A binder for this site on an Actinoplanes RNA polymerase sigma-70 factor (ECF subfamily) faces a mixed chemical problem. Helices present aromatic and aliphatic side chains, acids and arginines lie close by, and a short loop exposes polar backbone. Covering such a surface means displacing water from the greasy parts without stranding the polar groups.

The target sequence is: MNGLLDPPPEDRAPVAAPARTGADTFADFYRREIGGLVNFLVWMGADLADATDLAQETMIDAYRGWSGITFPRAWARRVASRKFVRRVTAAESAAELDADSPLLPVHHDTAEWEFQDEVIQLLRTLPWRQRQVMAWTLDGYRPIEIAEELRISPEAVRGNLRLARLALAAHIRAPGEGPQ

The binder is a 125-residue nanobody, which starts as: EVQLVESGGGLVQPGGSLRLSCAASGFDIDLLIMAWFRQAPGKEREGVSGIFNLNGRTYYADSVKGRFTISSDNAKNTVYLQMNSLRPEDTAVYYCARLRFPRRSSLDSYDAAYWGKGTLVTVSS

Computed backbone of the complex, before any changes:
């Protein structure tokens, strides 16, 4: 185990993310952010069990390093994303992700799940890179920030967004054309 | 690099109408949730209306349903709020926001990734 640990990612200042104040506590951060972090991972393709585990691992890391984290929301997304990519890469080596671990929607109450289910189903139609870029975009990140996180050019991010937009448009019915 | 610039605020009589505009730059709005919030003096900022441009779904606070209409023009990268039948209690600074995808269908200011500077709407006789 010890020889397989990656170093933690740098705490970077995203342009739009507010800095943590001295009054902010980890408990308040956890309460506010754990659900969104799970959703972010599900959008990227994690099943609910994996998304929950990765989010909890990320929050444990955040707790241990709390005093040194200036931008905890952005930091948590970076850490969780890299943990997920590592898991996916390992699955590609041994086999594709478990077929019985589908990209299923996060199950909350009915109204929230119907809305989120639609987004998750649309994202399931995208190739991996487009899905990554969309997950970060839905979470509020700009293309230049996504480019830095994924270590690709901003042009590649914008290209993936264009392709995702085209693919999603093909799946979205025009108003009044389909069943009501 | 991200900017949200609101316009269209002003002084209007009760029962009147205004159309607010929010021009976005630095990102495309056509896959995102865009929203209007408002803040009256001494009160917390509250959600007014939102639109998820990916699927066209819209949201309205109960206090504005039937009077306000949110829309977007993706080609102009602009979101609009048509405000009709204005009342004195609609007086506030109105803010445009780009939202992160929320955990709930309600509009929560905590979910805002970016804010505009705001435009003042005053409804008074």
């Amino acid at each position: 185990m010890n020889g397989l640990l990656d170093p933690p990612p740098e705490d970077r200042a995203p342009v739009a993310a507010p800095a943590r104040t001295g009054a902010d506590t980890f408990a308040d951060f956890y309460r506010r952010e754990i659900g969104g972090l799970v959703n972010f991972l599900v959008w990227m393709g994690a099943d609910l069990a994996d998304a929950t585990d990765l989010a909890q691992e990320t929050m444990i890391d955040a707790y241990r390093g709390w005093s040194g984290i200036t931008f905890p929301r952005a930091w948590a997304r970076r850490v969780a994303s890299r943990k997920f990519v590592r898991r996916v890469t390992a699955a590609e080596s041994a086999a594709e992700l478990d077929a019985d671990s589908p990209l299923l929607p996060v199950h909350h109450d009915t109204a929230e799940w119907e809305f989120q289910d639609e987004v998750i189903q649309l994202l399931r139609t995208l190739p991996w890179r487009q899905r990554q870029v969309m997950a970060w975009t839905l979470d509020g990140y700009r293309p230049i920030e996504i480019a830095e996180e994924l270590r690709i050019s901003p042009e590649a991010v914008r290209g993936n967004l264009r392709l995702a937009r085209l693919a999603l448009a093909a799946h979205i019915r025009a108003p009044g054309e389909g069943p009501q | 690099e991200v900017q949200l610039v609101e316009s269209g605020g002003g002084l209007v009589q009760p029962g009147g109408s205004l159309r607010l505009s929010c021009a976005a730059s630095g990102f495309d709005i056509d896959l995102l949730i865009m929203a209007w919030f408002r803040q009256a003096p001494g009160k917390e900022r509250e959600g007014v209306s939102g639109i998820f441009n990916l699927n066209g779904r819209t949201y309205y606070a109960d206090s504005v349903k039937g009077r306000f209409t949110i829309s977007s023009d993706n080609a102009k990268n602009t979101v609009y709020l048509q405000m009709n039948s204005l009342r004195p209690e609609d007086t506030a600074v109105y803010y445009c926001a780009r939202l992160r995808f929320p955990r709930r269908s309600s509009l929560d200011s905590y979910d805002a990734a970016y804010w505009g500077k705001g435009t003042l709407v005053t409804v008074s006789s």

Numbering runs sequentially along each chain and follows no antibody scheme. All structures and binding outcomes here are computational estimates, and none has been measured. Each step applies its swaps to the reference, the best design so far, mostly in the binding loops CDR1, CDR2 and CDR3.

Step 1 makes D28F and L31N in CDR1. Binder D28 forms a salt bridge with target R165, while L31 rests against target M134 and R165. The predicted loss is large, and the swaps are dropped. No reliable pose emerges, but removing a charge pair and making a hydrophobic contact polar could each be costly.

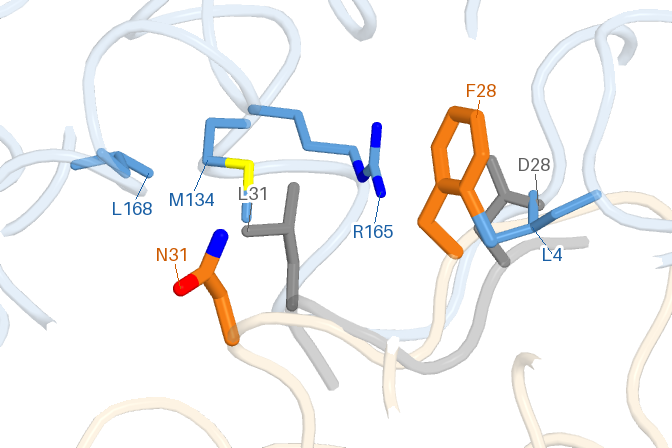
D28F and L31N, with old side chains in gray and new ones in orange, are shown with target M134, R165 and L168 in blue. The close-ups each come from a single predicted structure, whose polar contacts are dashed; the text goes by what most predictions agree on, which may be fewer bonds.

Step 2 tries R98D and Y114P in CDR3. Binder R98 hydrogen-bonds to the backbone of target T137 and Y141 and lies against G140, and binder Y114 leans on target R142. The variant is predicted to bind far more weakly and is set aside. Its placement is uncertain. Aspartate cannot donate the hydrogen bonds that arginine does, and proline removes an aromatic face while constraining the loop, so either may be responsible.

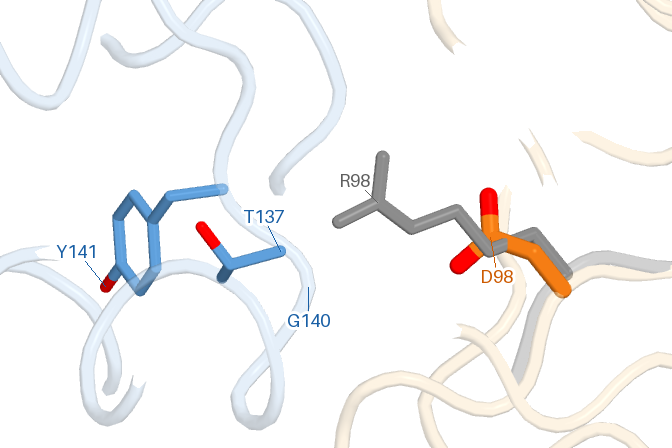
R98D is laid onto the earlier pose beside target T137, G140 and Y141.

Step 3 pairs F101L with R104S in CDR3. Binder F101 sits among target W43, F115, Q116 and V119 and shares a backbone hydrogen bond with target L138, whereas R104 only grazes target E112. Predicted binding is about the same, and the reference stays. Leucine keeps the contacts of phenylalanine, and serine brushes target W113. The backbone of binder P102 gains a hydrogen bond to target Q116, while binder R57 leaves target F115. The patch around position 101 seems to accept an aliphatic side chain.

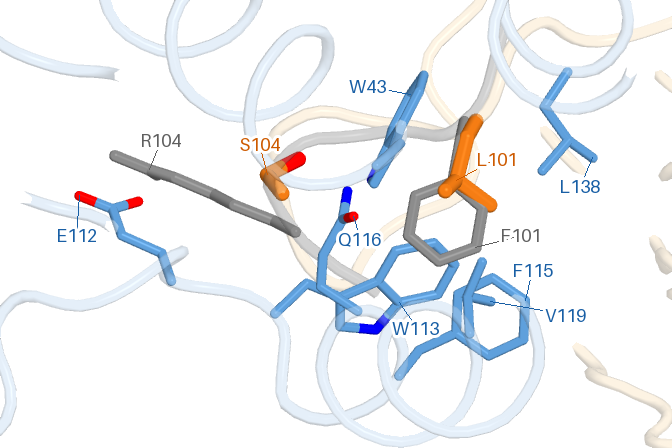
F101L and R104S appear with target W43, E112, W113, F115, Q116, V119 and L138.

Step 4 puts lysines into CDR3 with R103K and Y114K. The old residues contact target G36 and R142, respectively. The predicted effect is strongly negative, so neither is kept. There is no dependable pose to inspect, although exchanging a ring for a positive charge beside a target arginine is a plausible penalty.

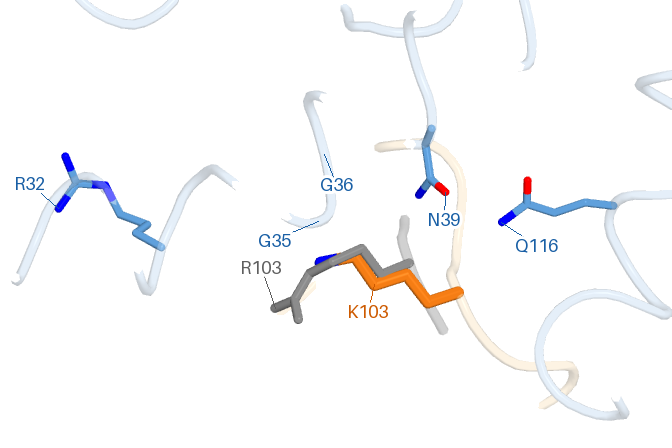
R103K is shown near target R32, G35, G36, N39 and Q116.

Step 5 combines L32N in CDR1 with R100E in CDR3. Binder L32 touches target T137, and R100 lies against target D139 and the like-charged R73. The pair is computed to be highly unfavorable and is discarded. The variant cannot be placed with confidence. Glutamate might seem a good partner for target R73, but it could also repel target D139, and losing the leucine may add to the cost.

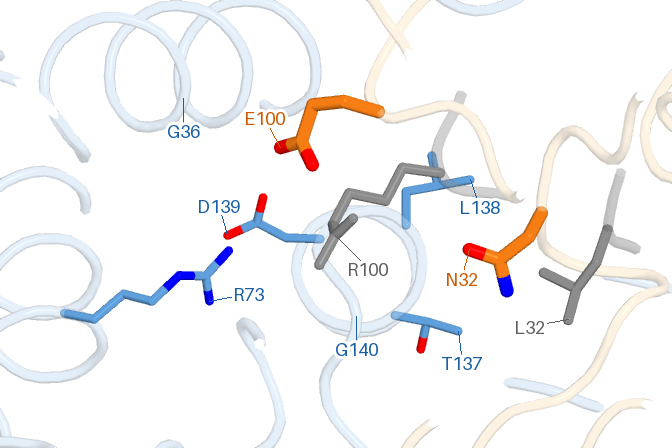
L32N and R100E are drawn with target R73 and the stretch from T137 to G140.

Step 6 makes G26F in CDR1 and N55T in CDR2. Binder G26 has no steady contact, and N55 only skims target F115 and E118. This design is predicted to bind more tightly and becomes the reference. F26 now brushes target R142 and P143, and T55 lightly meets target E118 and L122. Such faint contacts do not explain the gain or show which swap supplies it.

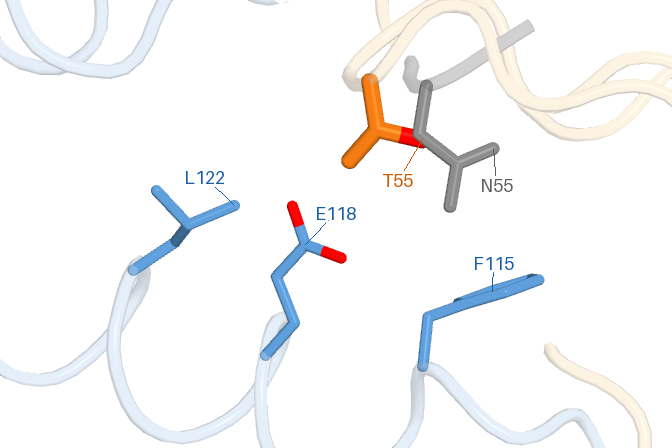
N55T is shown beside target F115, E118 and L122.

Step 7 tries I33A in CDR1 and P102L in CDR3, where both old residues rest on target W113 in the new reference. Predicted binding is much weaker, and the swaps are dropped. The nanobody adopts a different pose, with A33 making no lasting contact and L102 just reaching target F115. Lost hydrophobic bulk or a loop freed from proline's constraint could account for this.

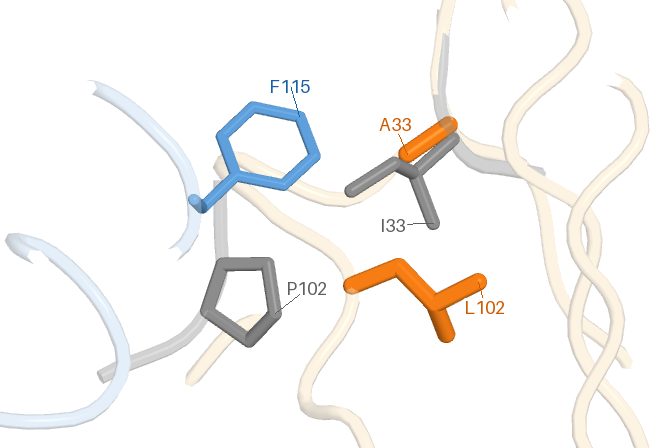
I33A and P102L appear with target F115, with the old binder laid onto the new pose.

Step 8 makes I33V and R100N, changing the binder residues that meet target W113 and target R73 and D139, respectively. A large predicted loss leaves the reference in place. The pose shifts, V33 has no steady partner, and N100 only grazes target R73. Binder Y59 also leaves target F115, and binder R98 loses its hydrogen bonds to the target backbone. Asparagine may be too short to stand in for arginine, though this step alone cannot separate the swaps.

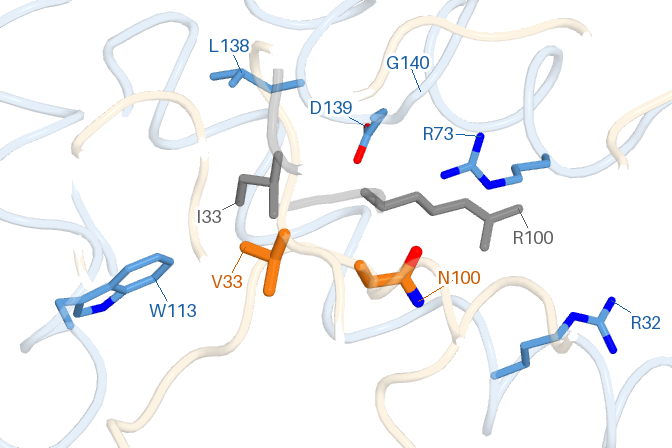
I33V and R100N are shown with target R32, R73, W113 and D139.

Step 9 repeats I33V, now with F26G, so the residues replaced are the isoleucine on target W113 and the phenylalanine skimming target R142 and P143. Predicted binding is essentially unchanged, and the reference keeps F26 and I33. Neither new residue holds a contact, binder L32 gains one with target T137, and binder Y59 leaves target F115. Unless the swaps offset each other, this points to R100N for the loss in step 8 and hints that N55T matters more than G26F in step 6.

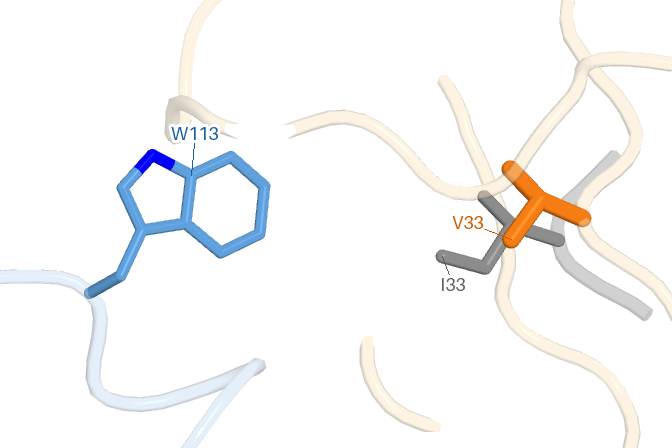
I33V is drawn with target W113.

Step 10 introduces I33G and R100D, again replacing the binder's contacts with target W113, R73 and D139. The variant is predicted to bind much more weakly and is not kept. It has no trustworthy pose. Glycine may loosen CDR1, but glutamate, asparagine and aspartate at position 100 have now all accompanied large losses. Arginine's reach and its charge near target D139 may outweigh repulsion from target R73.

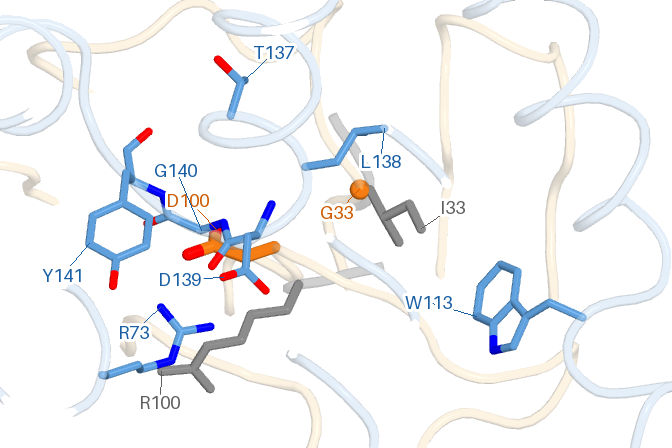
I33G and R100D are laid onto the earlier pose near target R73, W113 and T137 through Y141.

Step 11 makes D30K in CDR1 and R57Y in CDR2. Binder D30 forms a salt bridge with target R165, and R57 forms one with target E118 while touching F115. The predicted effect is negative, and the reference stands. In a shifted pose, K30 lies against the like-charged target R165, and Y57 retains only the contact with target F115. Binder R98 trades its bond to target T137 for one to G140, and binder Y59 leaves target W113 and F115. Losing the charge pairs is a likely cause.

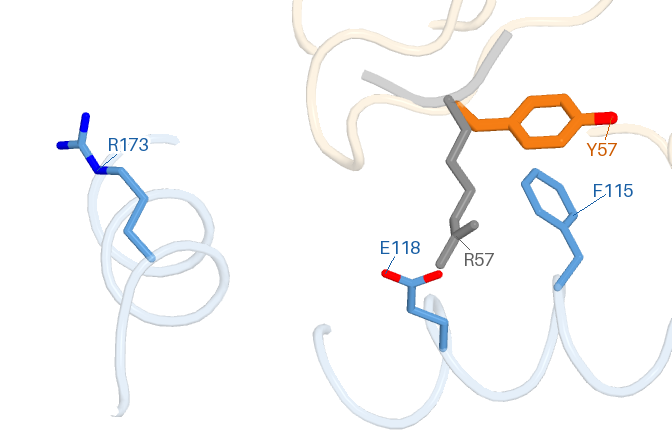
R57Y appears with target F115, E118 and R173.

Step 12 combines L31M in CDR1 with S105R in CDR3. Binder L31 nestles against target M134, L161 and R165, while S105 skims target A111, E112 and W113. Predicted binding is stronger, and both swaps enter the reference. The pose shifts, with M31 keeping the same partners, R105 brushing target F115, and binder L107 leaving target W113. Flexible methionine may fit its patch better, but the contacts do not settle which swap helps.

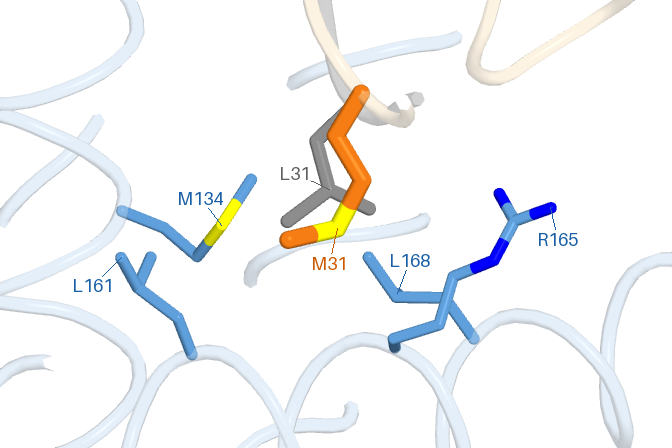
L31M is shown among target M134, L161, R165 and L168.

Step 13 changes CDR2 with L54F and T55P. Binder L54 lies on target L168 and I172, and T55 just reaches target E118. The pair is computed to be unfavorable and is dropped. As the pose shifts, F54 meets target V119, L122, L168 and H171, and P55 presses on target E118. The backbones of binder P55 and N53 hydrogen-bond to target R173. New contacts need not mean a better fit, and these may come at the price of a strained loop.

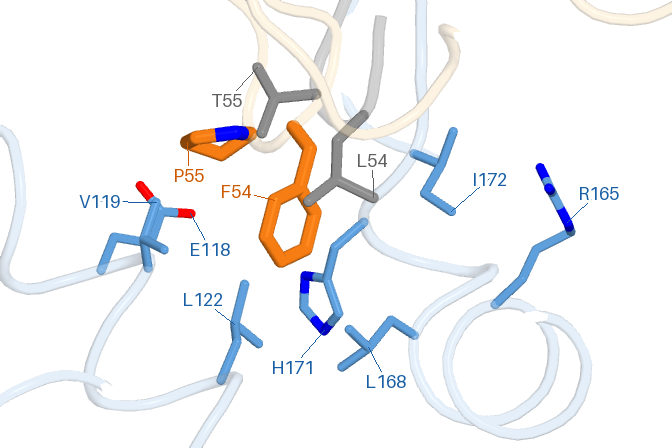
L54F and T55P are drawn with target E118, V119, L122, L168, H171 and I172.

Step 14 tries F52I in CDR2 with P102L in CDR3. Binder F52 contacts target V119, while P102 now rests on target F115 and hydrogen-bonds through its backbone to target Q116. The predicted loss is large, so the reference is retained. No convincing pose is found. P102L also features in the loss at step 7, which fits a loop-shaping role for proline, though neither step isolates it.

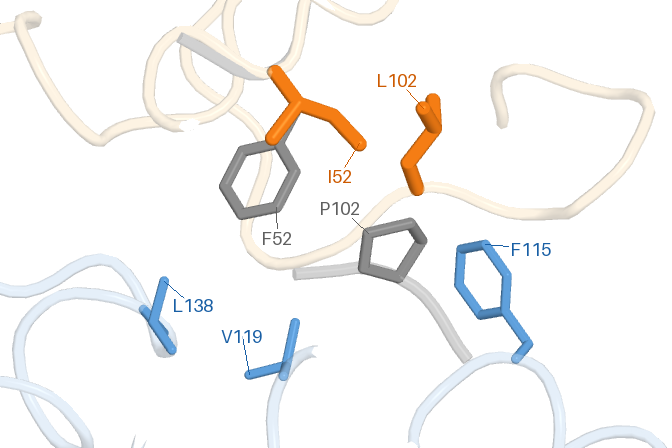
F52I and P102L are laid onto the earlier pose beside target F115, V119 and L138.

Step 15 makes L54Y and F101G, replacing the leucine on target L168 and I172 and the ring among target W43, F115, Q116 and V119. The variant is predicted to bind more weakly and is set aside. The pose shifts, and Y54 reaches target V119, L122 and L168 but, like F54 earlier, misses target I172. G101 keeps only the backbone bond to target L138. Both an uncovered hydrophobic patch and an oversized residue at position 54 could contribute.

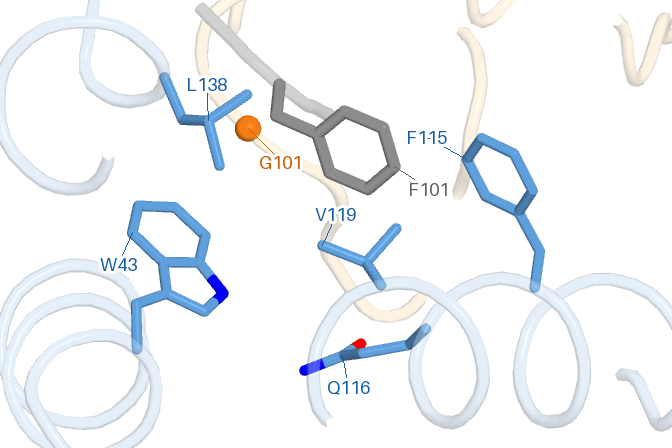
F101G is shown with target W43, F115, Q116, V119 and L138.

Step 16 pairs F26P with P102S. Binder F26 grazes target R142 and P143, and P102 engages target F115 and Q116. Predicted binding is weaker, and neither swap is carried forward. The new residues make no steady contact. Binder F27 also leaves target R142, A113 leaves target G140, and Y114 loses a hydrogen bond to target E145. Adding or removing a proline may reshape a loop enough to disturb other contacts.

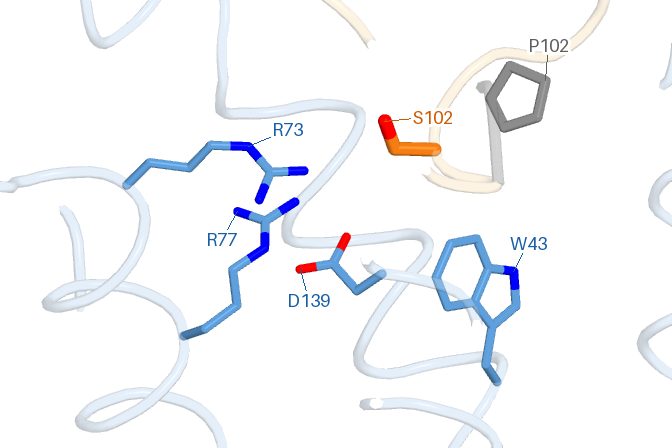
P102S appears with target W43, R73, R77 and D139, with the old binder laid onto the new pose.

Step 17 combines M31G with F101L. Binder M31 covers target M134, L161 and R165, and F101 occupies the patch around target W43 and F115. The result is a predicted loss, and the reference holds. Although the pose shifts, L101 preserves the old contacts, whereas G31 only brushes target L138. Since F101L is tolerated in step 3, the missing methionine is the likelier cause.

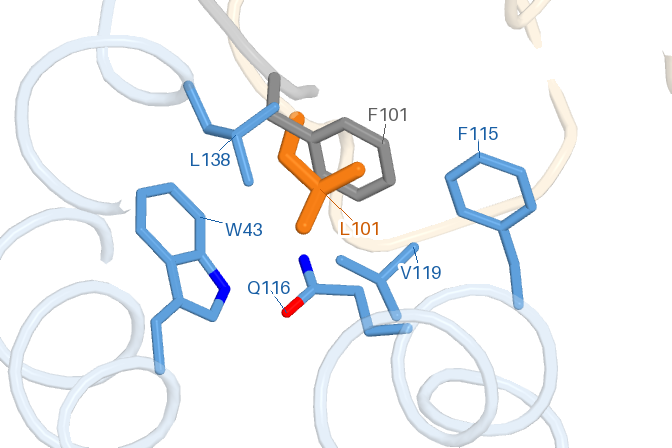
F101L is drawn among target W43, F115, Q116, V119 and L138.

Step 18 makes D30T and R98K. Binder D30 now only skims target R165, while R98 still bonds to the backbone of target T137 and Y141 and lies against G140. The swaps are computed to be strongly unfavorable and are discarded. Without a reliable pose the reason is tentative, but lysine preserves the charge while lacking arginine's flat, branched array of hydrogen-bond donors. A contribution from D30T cannot be excluded.

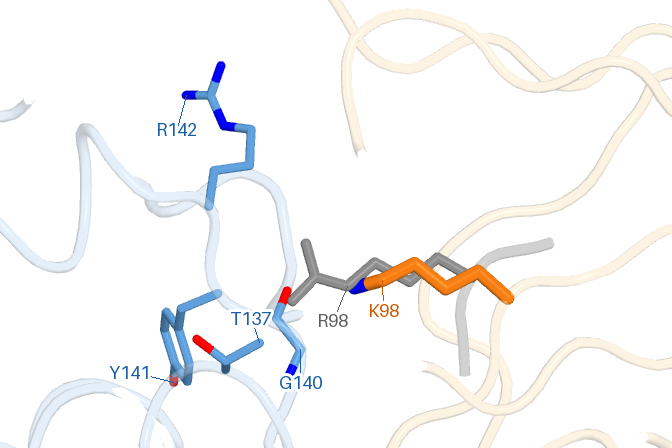
R98K is shown beside target T137, G140, Y141 and R142.

The best design overall is the reference from step 12, carrying G26F, L31M, N55T and S105R. It is predicted to bind far more tightly than the start, with moderate confidence in the modelled interface.

Its sequence is: EVQLVESGGGLVQPGGSLRLSCAASFFDIDMLIMAWFRQAPGKEREGVSGIFNLTGRTYYADSVKGRFTISSDNAKNTVYLQMNSLRPEDTAVYYCARLRFPRRRSLDSYDAAYWGKGTLVTVSS

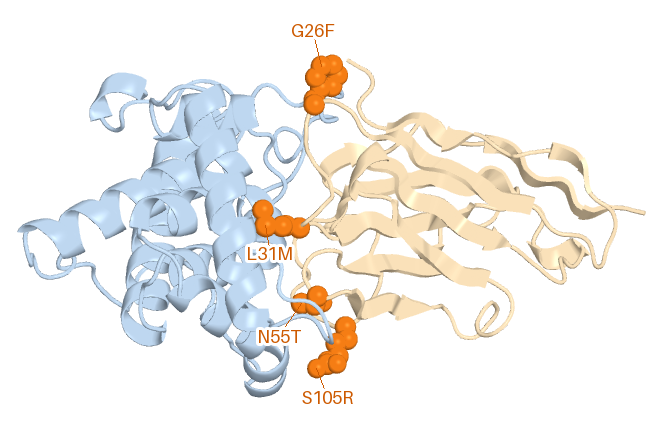
The whole final complex shows the target in pale blue and the binder in pale orange, with side chains that differ from the start as orange spheres.

For this target, the predictions favor a CDR3 that combines backbone recognition with hydrophobic cover. That means arginine at 98 for the backbone of target T137 and Y141, arginine at 100 beside target D139, phenylalanine or leucine at 101 against target W43, F115 and V119, and proline at 102. Tyrosine at 114 adds hydrogen bonds to target R142 and E145. In the other loops, they favor methionine or leucine at 31 against target M134 and L161, phenylalanine at 52 on target V119, leucine at 54 on target L168 and I172, and arginine at 57 opposite target E118.

Because the swaps come in pairs, these preferences remain inferences. With that caution, the predictions argue against replacing binder R98, R100 or P102, putting glycine at 31 or 101, making 31 polar, enlarging 54 to an aromatic ring, or setting lysine against target R142 or R165.